# Editing a minibinder against a histidine kinase

The target is a histidine kinase from an unclassified Pseudoclavibacter, possibly a single domain of it.

Target sequence: MLDAPQRDSEPLSALEEVLGTAVSEMVSAALEYAPQVDEVLIYFSNENGTRTADVAYVQNGTLLTKDHVEAPDTSSAMKRALLKFIVSQVGRIQASVDSAHPIPTAGRIRYAVATRSVDMDLTPTPELTDYQVSPSDKFQEWLQQVAP

Starting binder sequence: GEEELQKIAKEAQDEAKKLYKKPNELTELLDDFVAGKLTNAEMAEKGADQMEFVQIDFYDQKEEDEEVTDEDEERIYIVKSLLWRVTVLSKQLA

Predicted complex (target, then binder):
Amino acid sequence: MLDAPQRDSEPLSALEEVLGTAVSEMVSAALEYAPQVDEVLIYFSNENGTRTADVAYVQNGTLLTKDHVEAPDTSSAMKRALLKFIVSQVGRIQASVDSAHPIPTAGRIRYAVATRSVDMDLTPTPELTDYQVSPSDKFQEWLQQVAP
Amino acid sequence: GEEELQKIAKEAQDEAKKLYKKPNELTELLDDFVAGKLTNAEMAEKGADQMEFVQIDFYDQKEEDEEVTDEDEERIYIVKSLLWRVTVLSKQLA
């Protein structure tokens, strides 16, 4: 007879906890790069065996890429470090799931600094199956949809 | 197929050379692949590594006060698109 410990899921699944932690780390890194912004916008792609990411900001009401935002150190080394870190958090999510759970093939994260609110739009649906469409296309498409 | 990959890789090579004032890691990668010095698997891996850096490396070559034009931004976009196609197709054919 088994007096087995409870094996039912916690209130949040292991995946949901890892997602929350990873997104928090992504937002934190983006704010370290550009501390004086209204919003952070993070896009990642996890499709075709390839992970990519990019970041934009709303700063003083203007939507700006990481290259144009006013920030303390916008050197290429800092930008590379930021994007590599975000990509590493996508890999962290991937490593935490078994093969039975789909992970997002794309994510679109908005963080509003004033309200500390996070809006996440995660999709498991492939978006880059026509490989003439790149992650950069999807990032720009999203930015156009959300431009103030 | 392989013929499409070679065509796209040559296009990516040509556009990257127009984009960058000086050779960089990406132009050298594409030169090597077009010259047959890399396997498809190597190209796919290294191409994926370069995807986020196309624009960053362009800005790195700009002088402090040099203007980035709409034409520059458009060419960055074209290079990113071509590199993505090379990367994915290389992986499929690896």

All structures here are predictions, and each edit's effect is calculated at the modelled interface rather than measured.

## Round 1: Ile56 to Val and Trp84 to Glu

Changing the binder's Ile56 to Val and Trp84 to Glu sharply reduces predicted binding. In the starting design, Ile56 in helix 3 rests against target Lys66, Ser76 and Lys79. Trp84 in helix 4 nestles among target Thr50, Leu128, Tyr131, Ser134 and Pro135, and hydrogen-bonds to the backbone of Val133.

The variant cannot be placed reliably on the target. Trading a broad aromatic ring for a charge is a plausible cause, but this round cannot separate the edits. The starting sequence remains the working design.

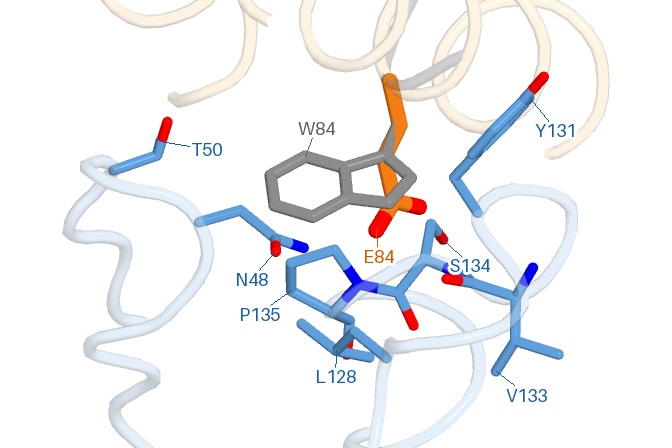
Trp84 to Glu, overlaid on the earlier pose, with the old side chain gray, the new one orange and target residues including Thr50, Tyr131 and Pro135 blue. Here and below, any dashes link polar atoms that lie close in one sampled model; the text goes by what most predictions agree on, which may be fewer bonds.

## Round 2: Tyr59 to Lys and Arg85 to Leu

Together, Tyr59 to Lys and Arg85 to Leu are predicted to be harmful. Tyr59 originally touches target His68, while Arg85 lies along target Tyr131 and Gln132. The variant's position is uncertain, so the loss could stem from either site. Neither edit is kept.

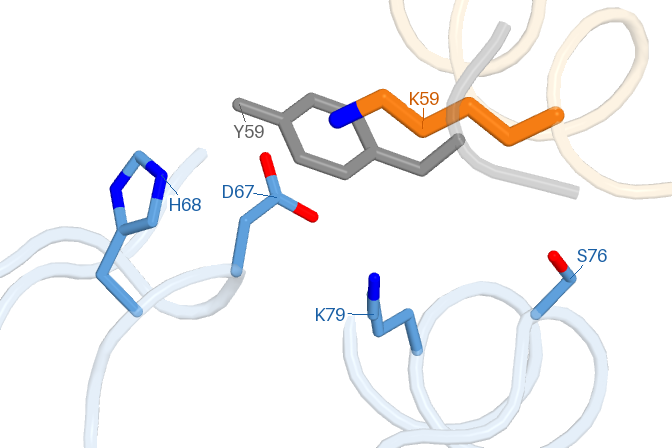
Tyr59 to Lys, with target Asp67, His68, Ser76 and Lys79.

## Round 3: Trp84 to Lys

With Trp84 to Lys alone, predicted binding is reduced. No dependable pose emerges. Lysine is long and can donate hydrogen bonds, but its narrow, charged side chain probably cannot cover the patch around target Leu128 and Pro135 as the indole ring does. Trp84 stays.

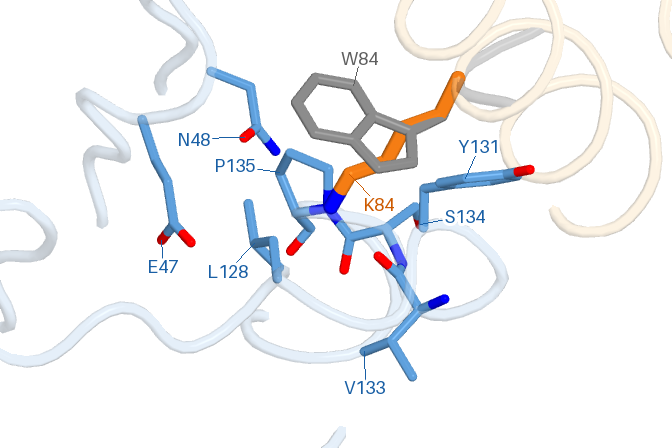
Trp84 to Lys, overlaid on the earlier pose beside target Leu128, Tyr131, Val133 and Pro135.

## Round 4: Ile56 to His and Glu73 to His

The pair Ile56 to His and Glu73 to His leaves predicted binding essentially unchanged. His56 meets target Asp67 in place of isoleucine's three partners, and position 73 has no stable contact in either form.

Elsewhere, binder Asp49 gains a salt bridge to target Lys84, while binder Phe53 trades target Lys84 for Lys79. These and other rearrangements may cancel out. The edits are not adopted.

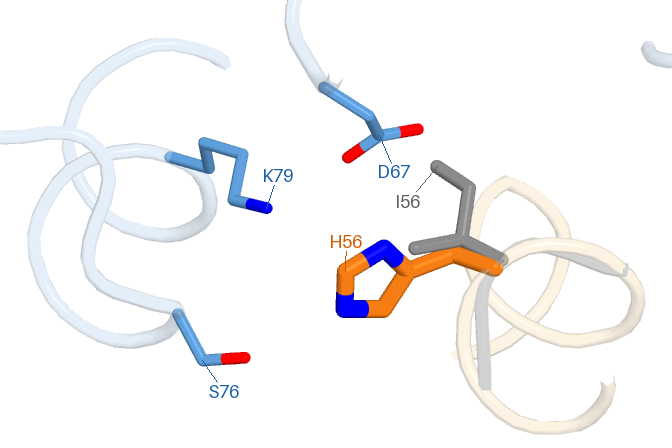
Ile56 to His near target Asp67, Ser76 and Lys79, with the old binder overlaid on the new pose.

## Round 5: Ser81 to His

Ser81 to His is predicted to be harmless, without a clear gain. The serine in helix 4 only grazes target Gln132, whereas histidine presses against it and hydrogen-bonds to its backbone. An added hydrogen bond need not help, perhaps because it replaces bonds to water. The working design keeps Ser81.

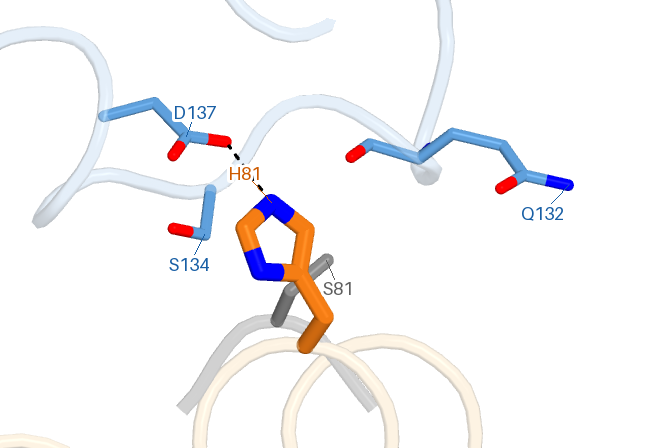
Ser81 to His, with target Gln132, Ser134 and Asp137.

## Round 6: Tyr59 to Leu and Lys91 to Ser

Predicted binding holds steady after Tyr59 to Leu and Lys91 to Ser. Leu59 gives up target His68 and just brushes Asp67 and Lys79, and Ser91 loses lysine's contact with target Gly49. Neither original contact appears essential in this pose, but the edits bring no advantage and are dropped.

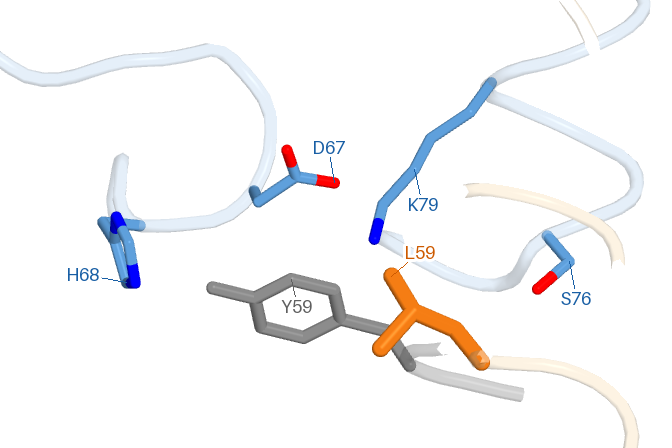
Tyr59 to Leu, with target Asp67, His68, Ser76 and Lys79.

## Round 7: Ser81 to Met

Ser81 to Met makes little difference to predicted binding. The longer side chain skims target Tyr131, Gln132, Ser134 and Asp137 without settling against any. With histidine also neutral, this looks like a permissive edge of the interface. Serine is retained.

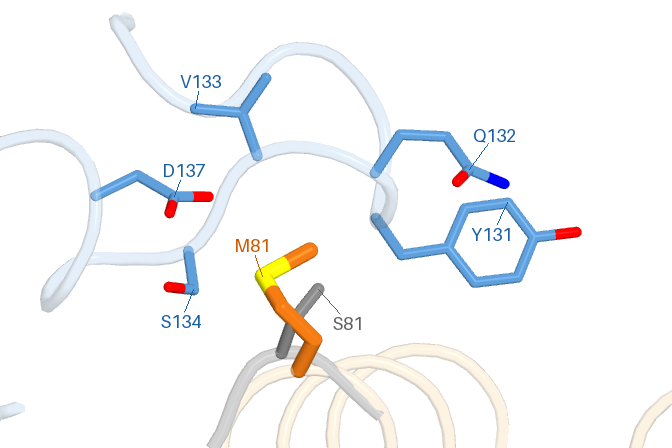
Ser81 to Met, beside target Tyr131, Gln132, Ser134 and Asp137.

## Round 8: Ile56 to Asp

The single edit Ile56 to Asp is predicted to be harmful. An acid might seem a good match for target Lys66 and Lys79, yet the variant has no trustworthy pose. Lysines also offer hydrocarbon stems for packing, and a short, strongly hydrated aspartate may fit here less well than isoleucine or the histidine tolerated earlier. Ile56 stays.

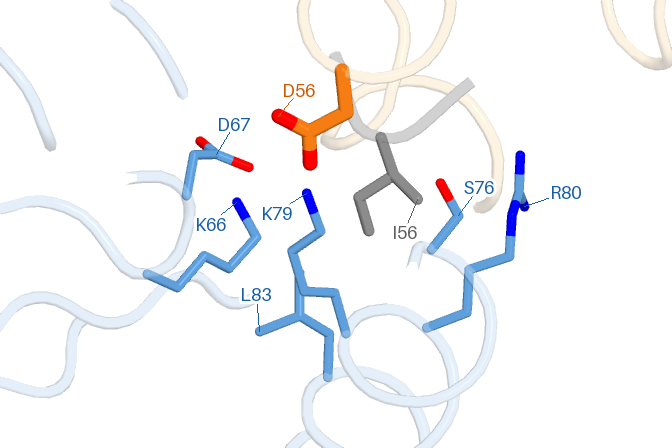
Ile56 to Asp, among target Lys66, Ser76, Lys79 and Arg80.

## Round 9: Trp84 to Ile

Changing Trp84 to Ile reduces predicted binding. Again the binder cannot be positioned with confidence. Hydrophobicity alone seems insufficient: like lysine and glutamate, isoleucine lacks the wide, flat ring, and its side chain cannot hydrogen-bond to target Val133. The edit is discarded.

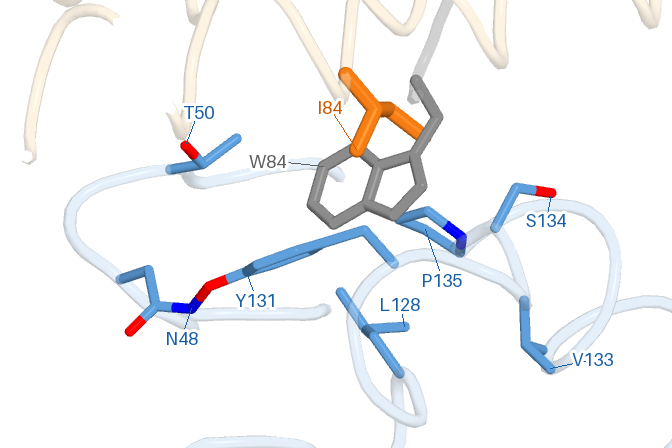
Trp84 to Ile, with target Thr50, Leu128, Tyr131, Val133 and Pro135.

## Round 10: Tyr77 to Arg

With Tyr77 to Arg, predicted binding is greatly improved. The tyrosine in helix 4 touches and hydrogen-bonds to target Asp137. Arginine might be expected to form a salt bridge there, but it makes no persistent target contact.

Instead, the pose shifts. In helix 3, binder Met51 now meets target Thr50, and binder Glu52 leaves target Thr52 and Leu83 for packing and a salt bridge with Arg51. Binder Phe53 loses target Arg80. The benefit may come from this new seating, although the contacts do not explain why arginine prompts it. Arg77 enters the working design.

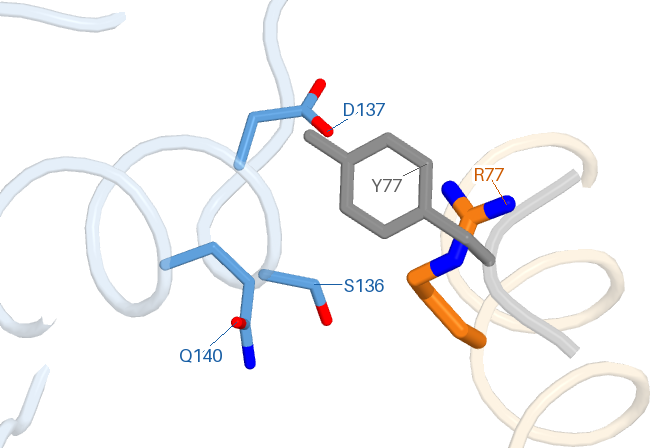
Tyr77 to Arg, with target Ser136, Asp137 and Gln140.

## Round 11: Lys80 to Glu and Thr87 to Ile

Lys80 to Glu combined with Thr87 to Ile is predicted to be helpful. Binder position 80 exchanges a salt bridge with target Asp54 for packing and a hydrogen bond with Ser136. Ile87 lightly touches target Asn48 and Thr50, where threonine had no lasting contact.

Target Asp54 finds a new hydrogen-bond partner in binder Gln55. Binder Met51 and Trp84 gain packing against target Pro135 and Tyr131 respectively, while binder Val88 loses target Asn48. Neither edit can be credited alone, and both are carried forward.

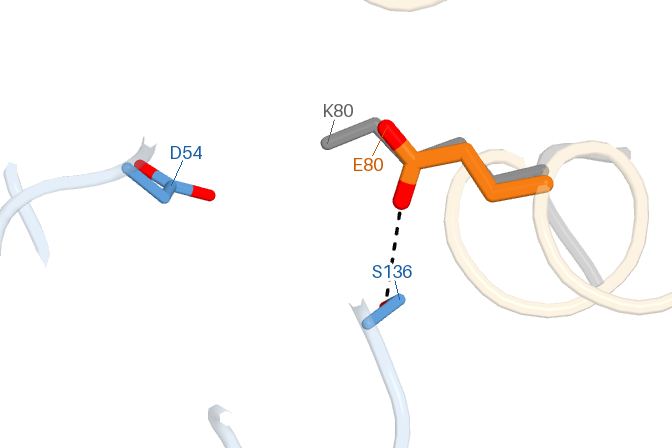
Lys80 to Glu, with target Asp54 and Ser136.

## Round 12: Glu80 to Leu

After Glu80 to Leu, predicted binding is about the same. Leucine still lies against target Ser136 but cannot hydrogen-bond to it, and binder Trp84 loses its packing with target Tyr131. This suggests that neither the charge nor the hydrogen bond at position 80 is essential. The working design retains Glu80.

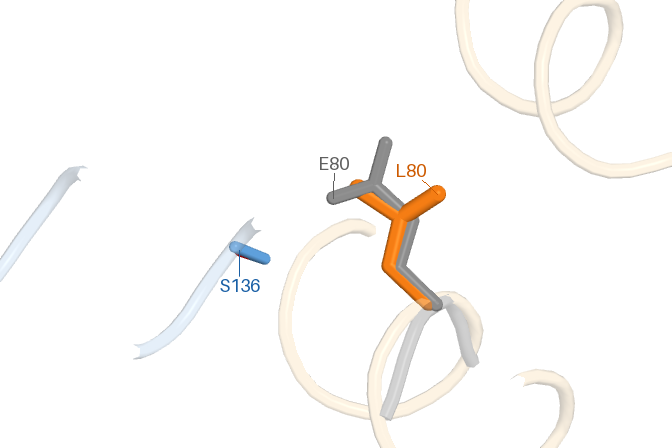
Glu80 to Leu, beside target Ser136.

## Round 13: Ala48 to Leu and Glu73 to Ala

Ala48 to Leu with Glu73 to Ala lowers predicted binding. Ala48 sits against target Gly49, whereas leucine contacts Asn48 and Thr50. In the working design, Glu73 now hydrogen-bonds to target Thr65 and His68, despite the nearby negative charge of Asp67. Alanine loses both bonds.

Binder Met51, Tyr59 and Trp84 each lose a contact too. Crowding by leucine, the missing hydrogen bonds or both could be responsible. Neither edit is kept.

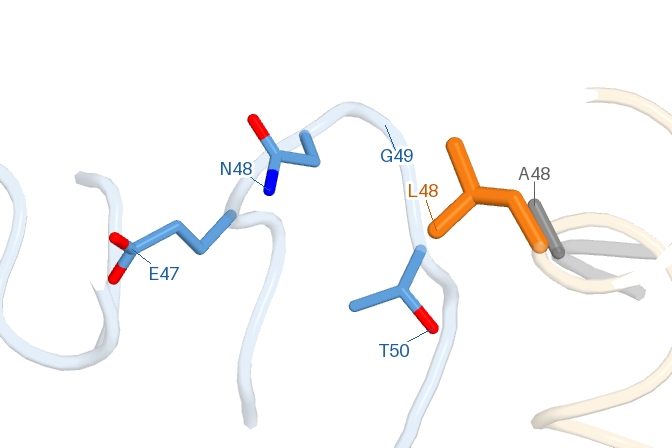
Ala48 to Leu, with target Glu47, Asn48, Gly49 and Thr50.

## Round 14: Val88 to Ile

Val88 to Ile is predicted to be harmless. Isoleucine preserves the contact with target Tyr131 and also reaches Asn48. There seems to be room for the extra carbon but little reward, so Val88 remains.

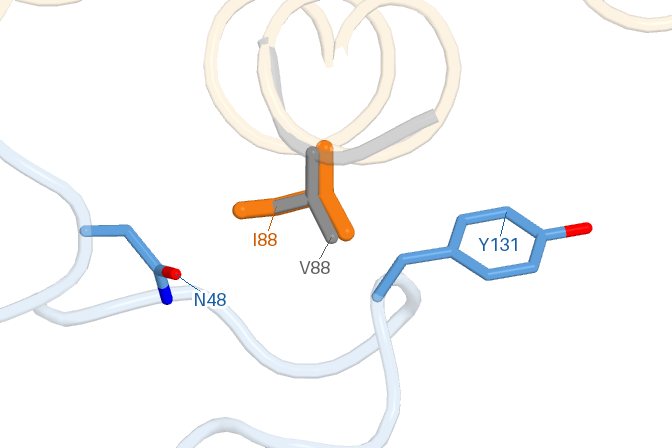
Val88 to Ile, with target Asn48 and Tyr131.

## Round 15: Met51 to Gln and Lys62 to Asp

Met51 to Gln and Lys62 to Asp together are predicted to be very harmful. Met51 spans target Thr50, Thr52 and Pro135, while the more polar glutamine keeps only Thr52. In a binder loop, Asp62 loses lysine's contact with target Ser76.

Binder Glu52 also parts from target Arg51 and Val87, losing its salt bridge. Methionine may help seat this stretch of helix 3, but the paired edits leave the cause open. Both are rejected.

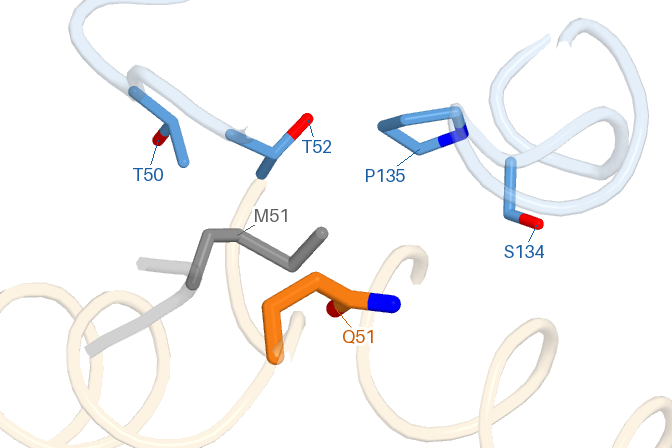
Met51 to Gln, with target Thr50, Thr52, Ser134 and Pro135.

## The final design

The best design overall carries Tyr77 to Arg, Lys80 to Glu and Thr87 to Ile, and its predicted binding is greatly improved over the start.

Final sequence: GEEELQKIAKEAQDEAKKLYKKPNELTELLDDFVAGKLTNAEMAEKGADQMEFVQIDFYDQKEEDEEVTDEDEERIRIVESLLWRVIVLSKQLA

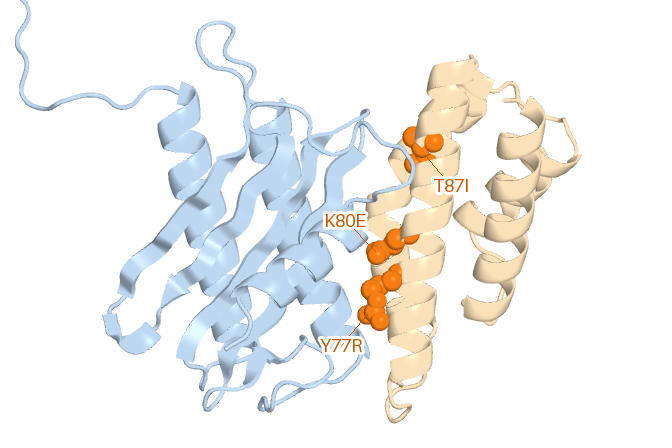
The final complex, with the target pale blue, the binder pale orange and side chains that differ from the start as orange spheres.

## What this target wants from a binder

The predictions favor tryptophan at binder position 84, covering the patch around target Leu128, Tyr131 and Pro135 and hydrogen-bonding to the Val133 backbone. Binder Arg85, Val88 and Leu89 add packing around target Tyr131. Arginine at 77 gives the clearest single gain, apparently through a shifted pose, and Glu80 with Ile87 adds to it.

Along helix 3, the favored model has nonpolar side chains at 51 and 56 and a broadly packed Tyr59. Binder Glu52 and Asp60 pair with target Arg51 and Arg80, and binder Gln55 hydrogen-bonds to target Asp54 and Lys66, though these three binder positions are untested.

The predictions argue against lysine or isoleucine at 84 and aspartate at 56. They also disfavor Val56 with Glu84, Lys59 with Leu85, Leu48 with Ala73, and Gln51 with Asp62, each tested only as a pair. Positions 80, 81 and 88 allow some variation, but extra contacts at 81 and 88 bring no predicted gain.